A binder for the Fe-S cluster assembly protein HesB from Streptosporangiaceae faced a mixed chemical problem. The site combined β-strands rich in nonpolar side chains with loops bearing polar and charged groups, so a partner had to cover greasy surface while replacing the hydrogen bonds of any water it displaced. The binder here was a nanobody. All structures and binding outcomes described were computed, not measured.

Target sequence: MLTLTDNAVAAIRDLMVGEDVPADAGLRIAPKEDQAGTLEVSLASTPFEGDQVVEKEDVRVFVAQDAVQVLDDKSLDAQPGTPGHPTFRLNRRA

Starting nanobody: QVQLQESGGGLVQPGGSLRLSCAASGTGANLRSAGWYRQAPGKERELVASISSLGLLQYAESVEGRFTISRDNVKNTLYLQMNSLKPEDTAMYYCRDFDSGSWGQGTQVTVSS

Computed backbone of the complex, before any changes:
């Protein structure tokens, strides 16, 4: 199952504050339809049917069913960017 | 119409570094979701690195830890910093804007002793 670092939690929380989103909203990770091998990230108000829901503190990440295996051994991390524009990356868990 | 122009390619020795740039211009050019691809002779074009609109960075396993993708939203420019280059990194490198589907013309990278 995908894990979230404390940096990722903080970055996701920061994104949610700037977006006026519902309480159940989360960051969704799914394969990008037009770009094989590429994941896309979006904000979703609810998980899609079949999504894996990963929760840490007050943030949620929704993993599309066809991305679950790719992310199973990964940790989502974040780096501070300009305010409101963090970058995320996926690290293999040791 | 989105127009993409790559630059920064060249000849470099193994272990060397290059920084590629991709400048976007034209209607709708923003490189918000974009990536770098490469194609070596006799091989299919492959994704090397990408950045999503919300800032997710991804890398091909063969370049992980050596290449860094970045974006300058003010200049509408995508970058690829390539360190610790190897002969197998030799390829034509292409920038792609995912929103428009546009490709650049490519810039050649050759790693040879």
């Amino acid at each position: 199952m995908l894990t979230l670092t404390d940096n990722a939690v903080a970055a996701i929380r920061d994104l949610m504050v700037g977006e006026d989103v519902p309480a159940d909203a989360g960051l969704r990770i799914a394969p990008k339809e037009d770009q094989a091998g590429t994941l896309e990230v979006s904000l979703a108000s609810t998980p899609f049917e079949g999504d894996q829901v990963v929760e840490k503190e007050d943030v949620r990440v929704f993993v599309a069913q066809d991305a679950v295996q790719v992310l199973d051994d990964k940790s989502l991390d974040a780096q501070p960017g300009t305010p409101g524009h963090p970058t995320f990356r996926l690290n293999r868990r040791a | 119409q989105v127009q993409l122009q790559e630059s920064g390619g060249g000849l470099v020795q193994p272990g060397g570094s290059l920084r590629l740039s991709c400048a976007a211009s034209g209607t709708g050019a923003n490189l918000r979701s974009a990536g770098w691809y490469r194609q070596a002779p006799g091989k299919e074009r492959e994704l090397v690195a990408s950045i999503s609109s919300l800032g997710l960075l991804q890398y091909a396993e063969s370049v992980e830890g050596r290449f860094t993708i970045s974006r300058d939203n003010v200049k509408n420019t995508l970058y690829l910093q390539m360190n610790s280059l190897k002969p197998e990194d030799t390829a034509m490198y292409y920038c792609r804007d995912f929103d428009s589907g546009s490709w650049g013309q490519g810039t050649q990278v050759t790693v040879s002793s």

Numbering ran sequentially along each chain, not by an antibody scheme. At the start, binder CDR2 residues 54 to 58 lay against target residues 38 to 42 and 87 to 90. Binder Y37, R96 and F98 met the target loop around Q35, and binder E61 formed a salt bridge with target R92. Each mutant was made from the best design so far, and only improvements were carried forward.

## Mutant 1

R32→D/S33→N/S52→L altered three lightly engaged residues. Binder R32 had no steady partner, S33 grazed target K32, and binder S52 grazed target L39 and V41. Prediction placed the mutant below the starting design. No reliable binding pose emerged, and the old contacts did not explain the loss.

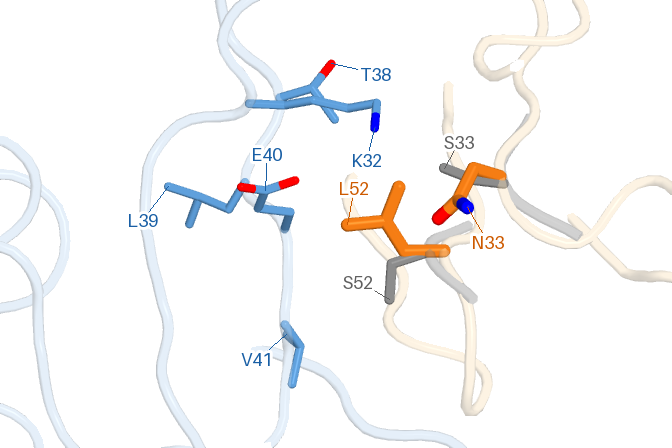
S52→L and S33→N overlaid on the earlier pose, with old side chains gray, new ones orange, and target residues including K32, L39 and V41 blue. Throughout, dashed lines are the polar contacts of just the one model drawn; the text follows the consensus of the predictions, so the two can differ.

## Mutant 2

L56→S replaced a CDR2 leucine nestled among target L39, V41, F88, R89 and L90. With serine introduced, predicted affinity fell, and the binder could not be placed with confidence. A small hydroxyl side chain probably left this largely hydrophobic patch uncovered.

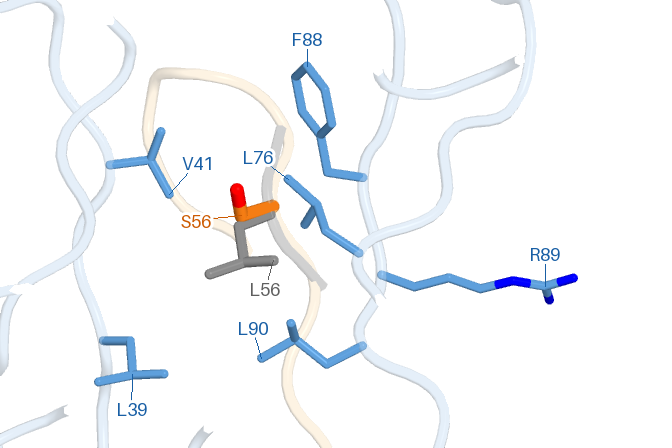
L56→S overlaid on the earlier pose, beside target L39, V41, F88 and L90.

## Mutant 3

L56→V put another nonpolar residue against the same patch. It rendered the binder less potent in the prediction, with no dependable pose. Valine is shorter than leucine and branches nearer the backbone, so reach and shape apparently mattered along with hydrophobicity.

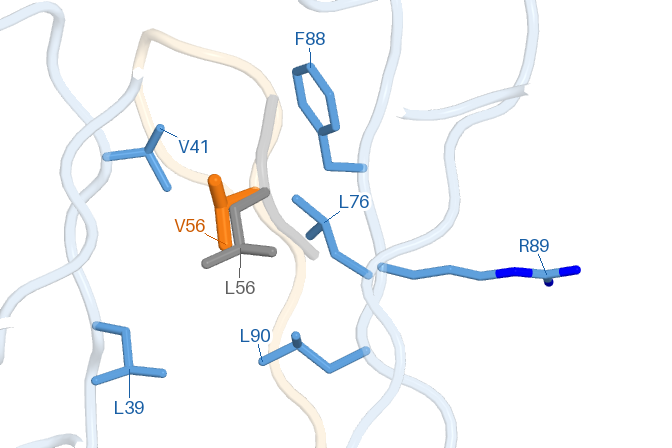
L56→V overlaid on the earlier pose, beside target L39, V41, F88 and L90.

## Mutant 4

S33→Y enlarged the CDR1 serine that brushed target K32. The change was computed to reduce affinity. The pose was uncertain, and the slight original contact offered no clear explanation.

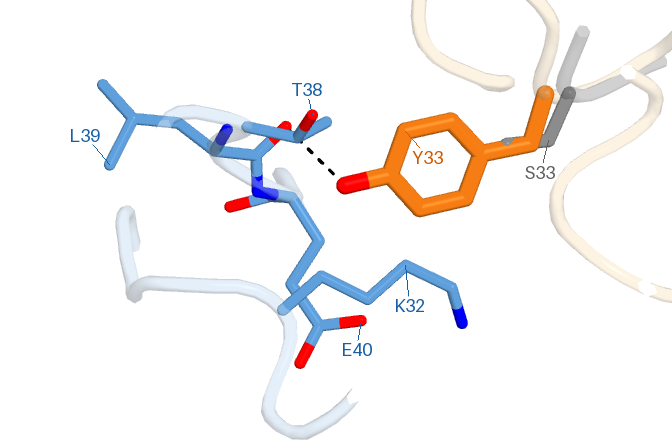
S33→Y near target K32, T38, L39 and E40.

## Mutant 5

S50→N/Q58→I/R96→Q changed three polar residues. Binder S50 skimmed target T38, binder Q58 lay against target T38 and L39 and hydrogen-bonded to the latter's backbone, and binder R96 hydrogen-bonded to target Q35. In short, binding was predicted to be worse. No trustworthy pose resulted. Isoleucine cannot form glutamine's side-chain hydrogen bond, a plausible cost, although any of the three could have been responsible.

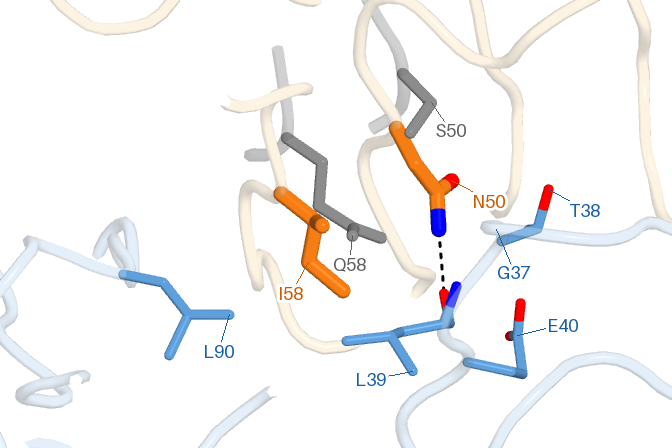
Q58→I and S50→N near target G37, T38 and L39.

## Mutant 6

L54→Y replaced a CDR2 leucine resting on target V41 and S42. Prediction placed it far above the starting design, and it became the best design so far. Tyrosine kept both contacts and also reached target L43 and the helix residue L15, while binder S52 settled against target V41. The longer, flat side chain probably buried more nonpolar surface by spanning strand and helix.

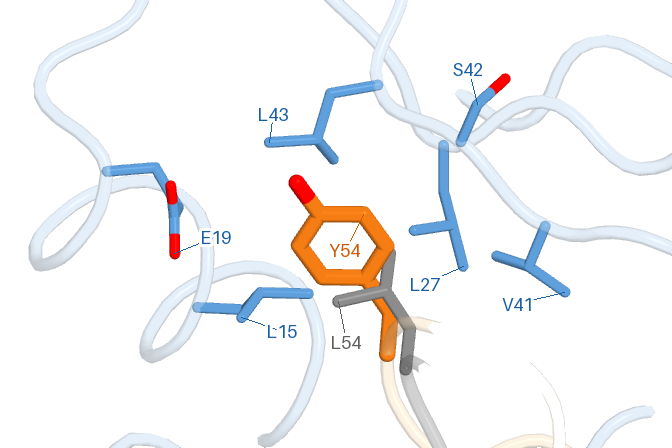
L54→Y among target L15, V41, S42 and L43.

## Mutant 7

In S50→Q/S53→T/F98→Y, the serines had lightly touched target T38 and V41, respectively, while the CDR3 phenylalanine had leaned on target K32, Q35 and T38. With these substitutions, predicted affinity fell far below that of the Y54 design. No reliable pose was found. All three side chains grew, so crowding was possible, but the cause remained unresolved.

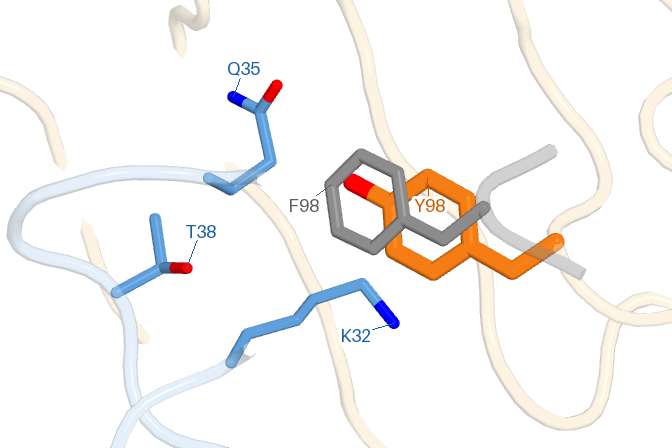
F98→Y beside target K32, Q35 and T38.

## Mutant 8

S52→L/Y54→L/Q58→E replaced the serine on target V41, the tyrosine reaching target L15, and the glutamine now hydrogen-bonded to the backbone of target G37 and L39. The set rendered the modelled binder far less potent and left its placement uncertain. Losing the tyrosine probably contributed. Glutamate, which normally cannot donate a hydrogen bond, may also have suited the target backbone poorly.

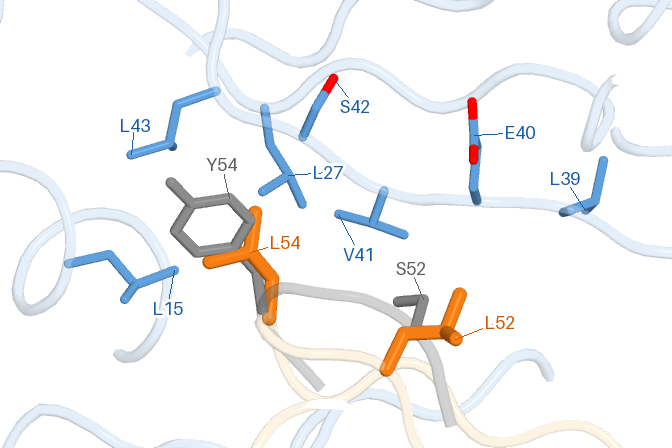
Y54→L and S52→L near target L15, L39, V41 and L43.

## Mutant 9

In S53→R/L57→Y/F98→L, the serine had grazed target V41, the leucine had rested on target T87 and paired backbones with F88, and the phenylalanine had covered target K32, Q35 and T38. The combination was predicted to enhance affinity, and all three substitutions joined Y54 in the best design so far.

Binder R53 and Y57 kept their predecessors' contacts, while L98 traded the ring's packing for a backbone hydrogen bond to target K32. Binder Y37 now lay against target Q35 and hydrogen-bonded to T38, and binder E61 regained its starting salt bridge to target R92, although binder Q58 lost its packing on target T38. A small resettling of the interface may have produced the gain, which could not be assigned to one substitution.

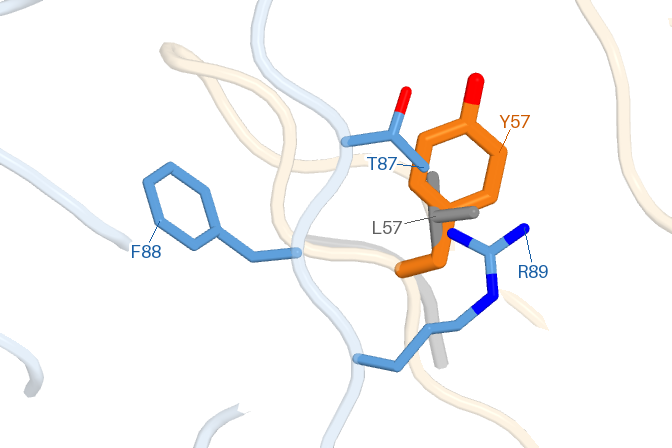
L57→Y beside target T87, F88 and R89.

## Mutant 10

G55→F added a ring to the CDR2 glycine whose backbone hydrogen-bonded to that of target F88. Prediction placed it far below the best design so far, without a credible pose. Glycine permits close approach and unusual backbone angles, either of which this pairing may have required.

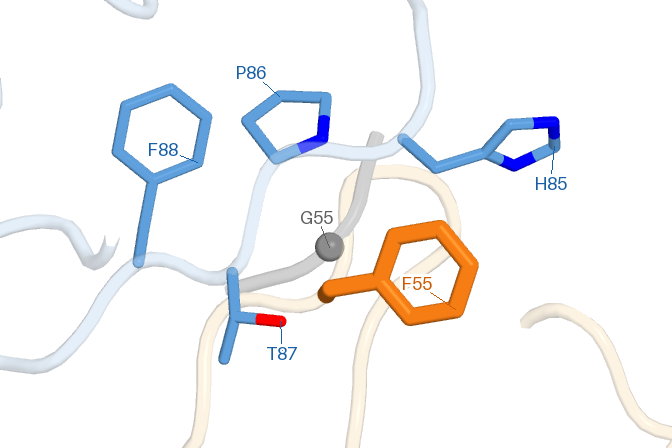
G55→F near target H85, P86, T87 and F88.

## Mutant 11

G55→M/Y57→F/L98→I altered both residues paired with the backbone of target F88, along with the leucine hydrogen-bonded to target K32. With these introduced, computed affinity fell steeply, and the pose became unreliable. The last two substitutions were conservative, so suspicion fell on the loss of glycine, in line with the preceding mutant.

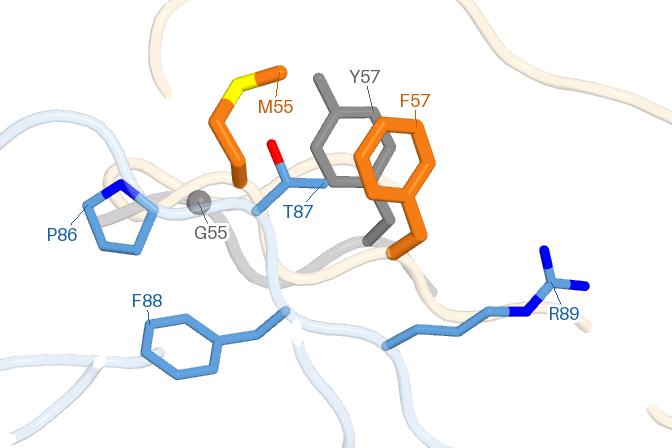
Y57→F and G55→M near target P86, T87, F88 and R89.

## Mutant 12

G55→A/Y59→L/L98→N again changed the glycine paired with target F88 and the leucine at target K32, plus a tyrosine with no steady partner. In brief, the prediction was much worse binding. No dependable pose emerged. Even a methyl group may have been too much at binder position 55, although alanine was not tested alone.

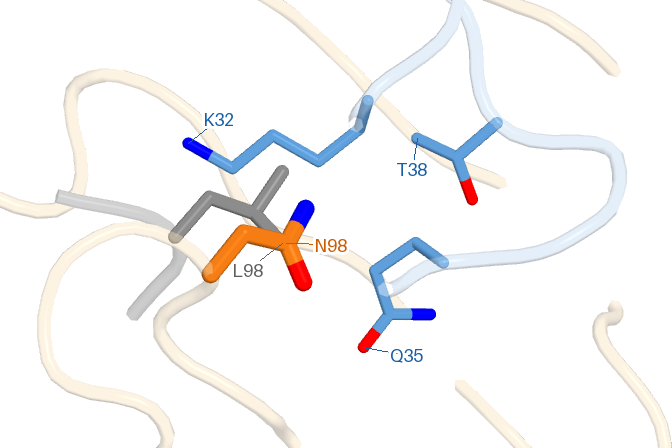
L98→N beside target K32, Q35 and T38.

## Mutant 13

S52→A/Y54→L/Y57→L trimmed the serine on target V41, the tyrosine spanning target L15 and V41 to L43, and the tyrosine on target T87. The calculation placed it far below the best design so far and yielded no secure pose. Leucine at binder position 54 was the likeliest cause, given the earlier gain from tyrosine there.

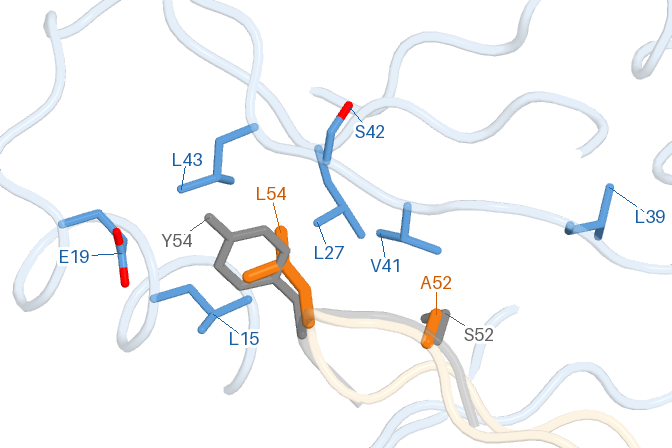
Y54→L and S52→A near target L15, V41, S42 and L43.

## Mutant 14

L56→N replaced the leucine among target L39, V41, F88, R89 and L90 with a polar residue of similar shape. With asparagine introduced, predicted affinity dropped sharply, and the binder had no well-defined placement. Burying an amide against mostly nonpolar groups probably cost hydrogen bonds to water that the target could not repay.

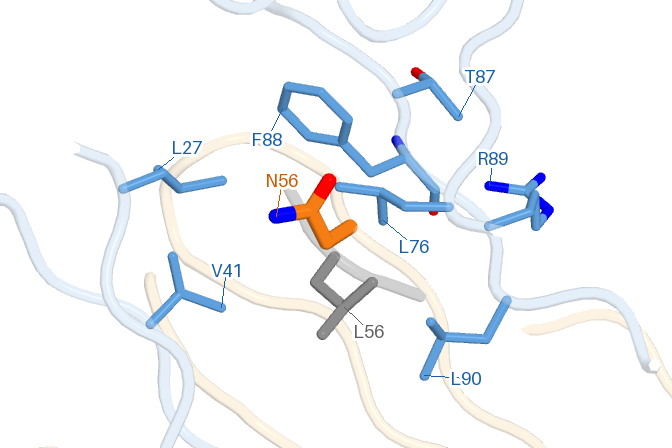
L56→N overlaid on the earlier pose, beside target V41, L76, F88 and L90.

## Mutant 15

R53→S/Y54→L/Y57→L restored three starting residues. The arginine had skimmed target V41, the first tyrosine had spanned target L15 and V41 to L43, and the second had rested on target T87. The reversions rendered the binder far less potent in the prediction.

Binder S53 still skimmed target V41 and binder L57 added target R89, but binder L54 fell short of target L15. Binder Y37 lost its packing on target Q35 and its bond to T38, and binder S52 lost its packing on target V41. A new salt bridge from binder D99 to target K32 apparently did not compensate.

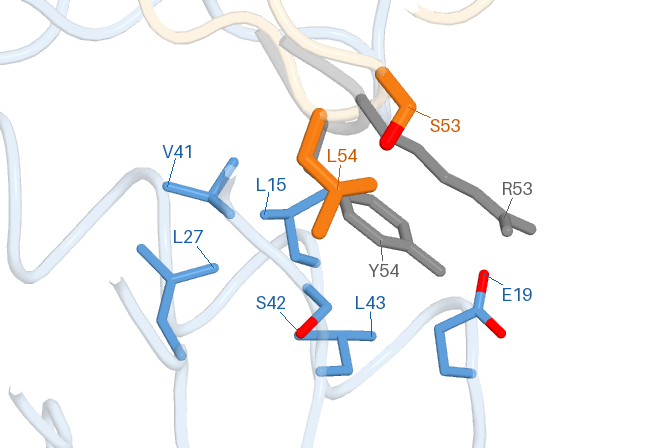
Y54→L and R53→S near target L15, V41, S42 and L43.

## Mutant 16

Y54→L alone removed the ring lying on target L15, V41, S42 and L43. The change was computed to reduce affinity greatly. Leucine retained the three strand contacts and lost only target L15, which suggested that reaching the helix accounted for much of tyrosine's advantage.

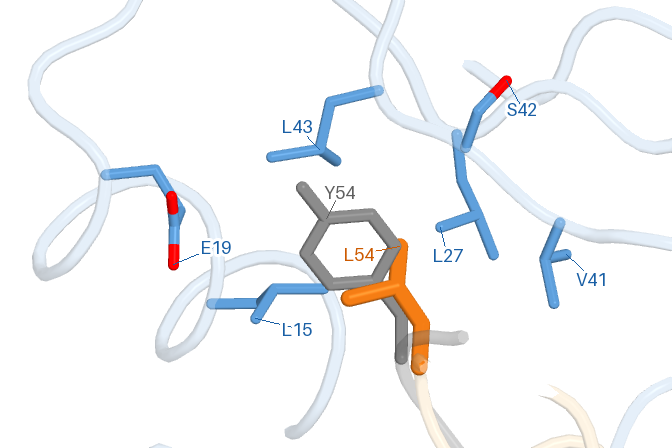
Y54→L among target L15, V41, S42 and L43.

## Mutant 17

Q58→W replaced the glutamine that touched target L39 and hydrogen-bonded to the backbone of target G37 and L39. Put briefly, binding was expected to be far worse. No convincing pose was obtained. The rigid indole probably could not reproduce the bonding of a slender amide, which both donates and accepts hydrogen bonds.

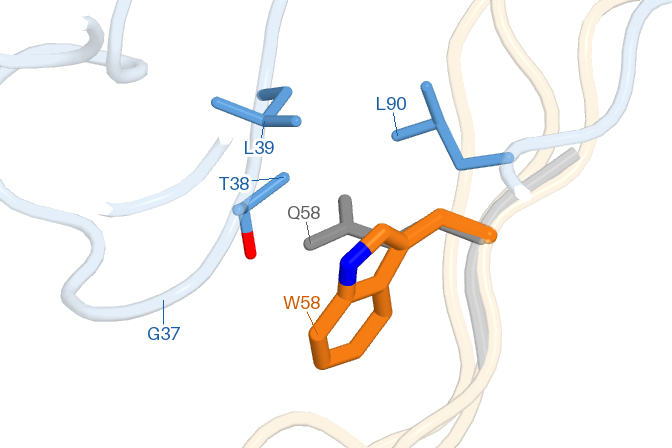
Q58→W overlaid on the earlier pose, beside target G37, T38, L39 and L90.

## Mutant 18

R53→L/L56→Y/Y57→W changed the arginine grazing target V41, the leucine in the patch around target L39 and F88, and the tyrosine on target T87. Prediction placed it far below the best design so far, with an uncertain pose. Tyrosine may have overfilled the space that suited leucine, although its effect was not isolated.

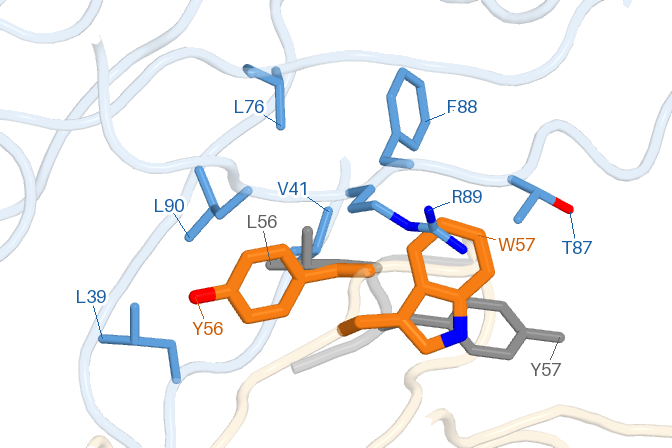
L56→Y and Y57→W near target L39, V41, T87, F88 and L90.

## What the predictions favored

The best design overall was mutant 9, carrying S53→R/L54→Y/L57→Y/F98→L relative to the start. Its predicted binding was far better than that of the starting nanobody, and its interface was modelled with moderate confidence.

Final sequence: QVQLQESGGGLVQPGGSLRLSCAASGTGANLRSAGWYRQAPGKERELVASISRYGLYQYAESVEGRFTISRDNVKNTLYLQMNSLKPEDTAMYYCRDLDSGSWGQGTQVTVSS

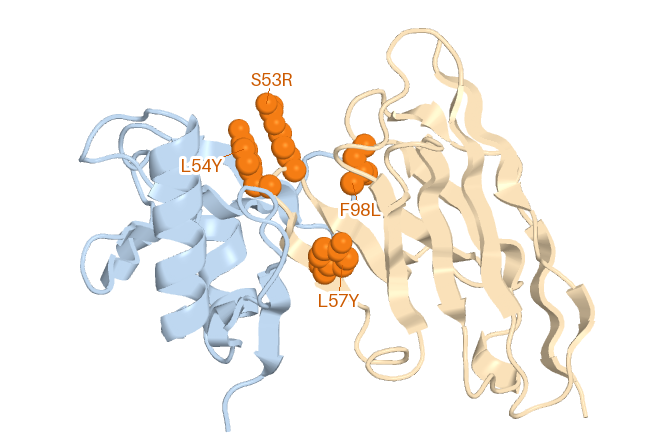
The final complex, with the target pale blue, the binder pale orange, and side chains that differ from the start as orange spheres.

The predictions favored an interface carried by binder positions 54 to 58. Position 54 did best with tyrosine, an aromatic residue long enough to reach from the target strand to L15. Position 55 called for glycine against the backbone of target F88, position 56 for leucine's size and hydrophobicity among target L39, V41, F88 and L90, and position 58 for glutamine's amide beside the backbone of target G37 and L39. Position 57 paired backbones with target F88 as either leucine or tyrosine, and the evidence supported binder R53, Y57 and L98 only as a set. Around this core, binder Y37, R96, L98 and W103 met the target loop from K32 to T38, and binder E61 paired with target R92.

The changes to avoid in the binder, according to the predictions, were a return to leucine at 54, an added side chain at 55, a smaller or polar residue at 56, and loss of the amide at 58. Aromatic bulk was favored at 54, where it reached additional nonpolar surface, but disfavored at 33, 55 and 58.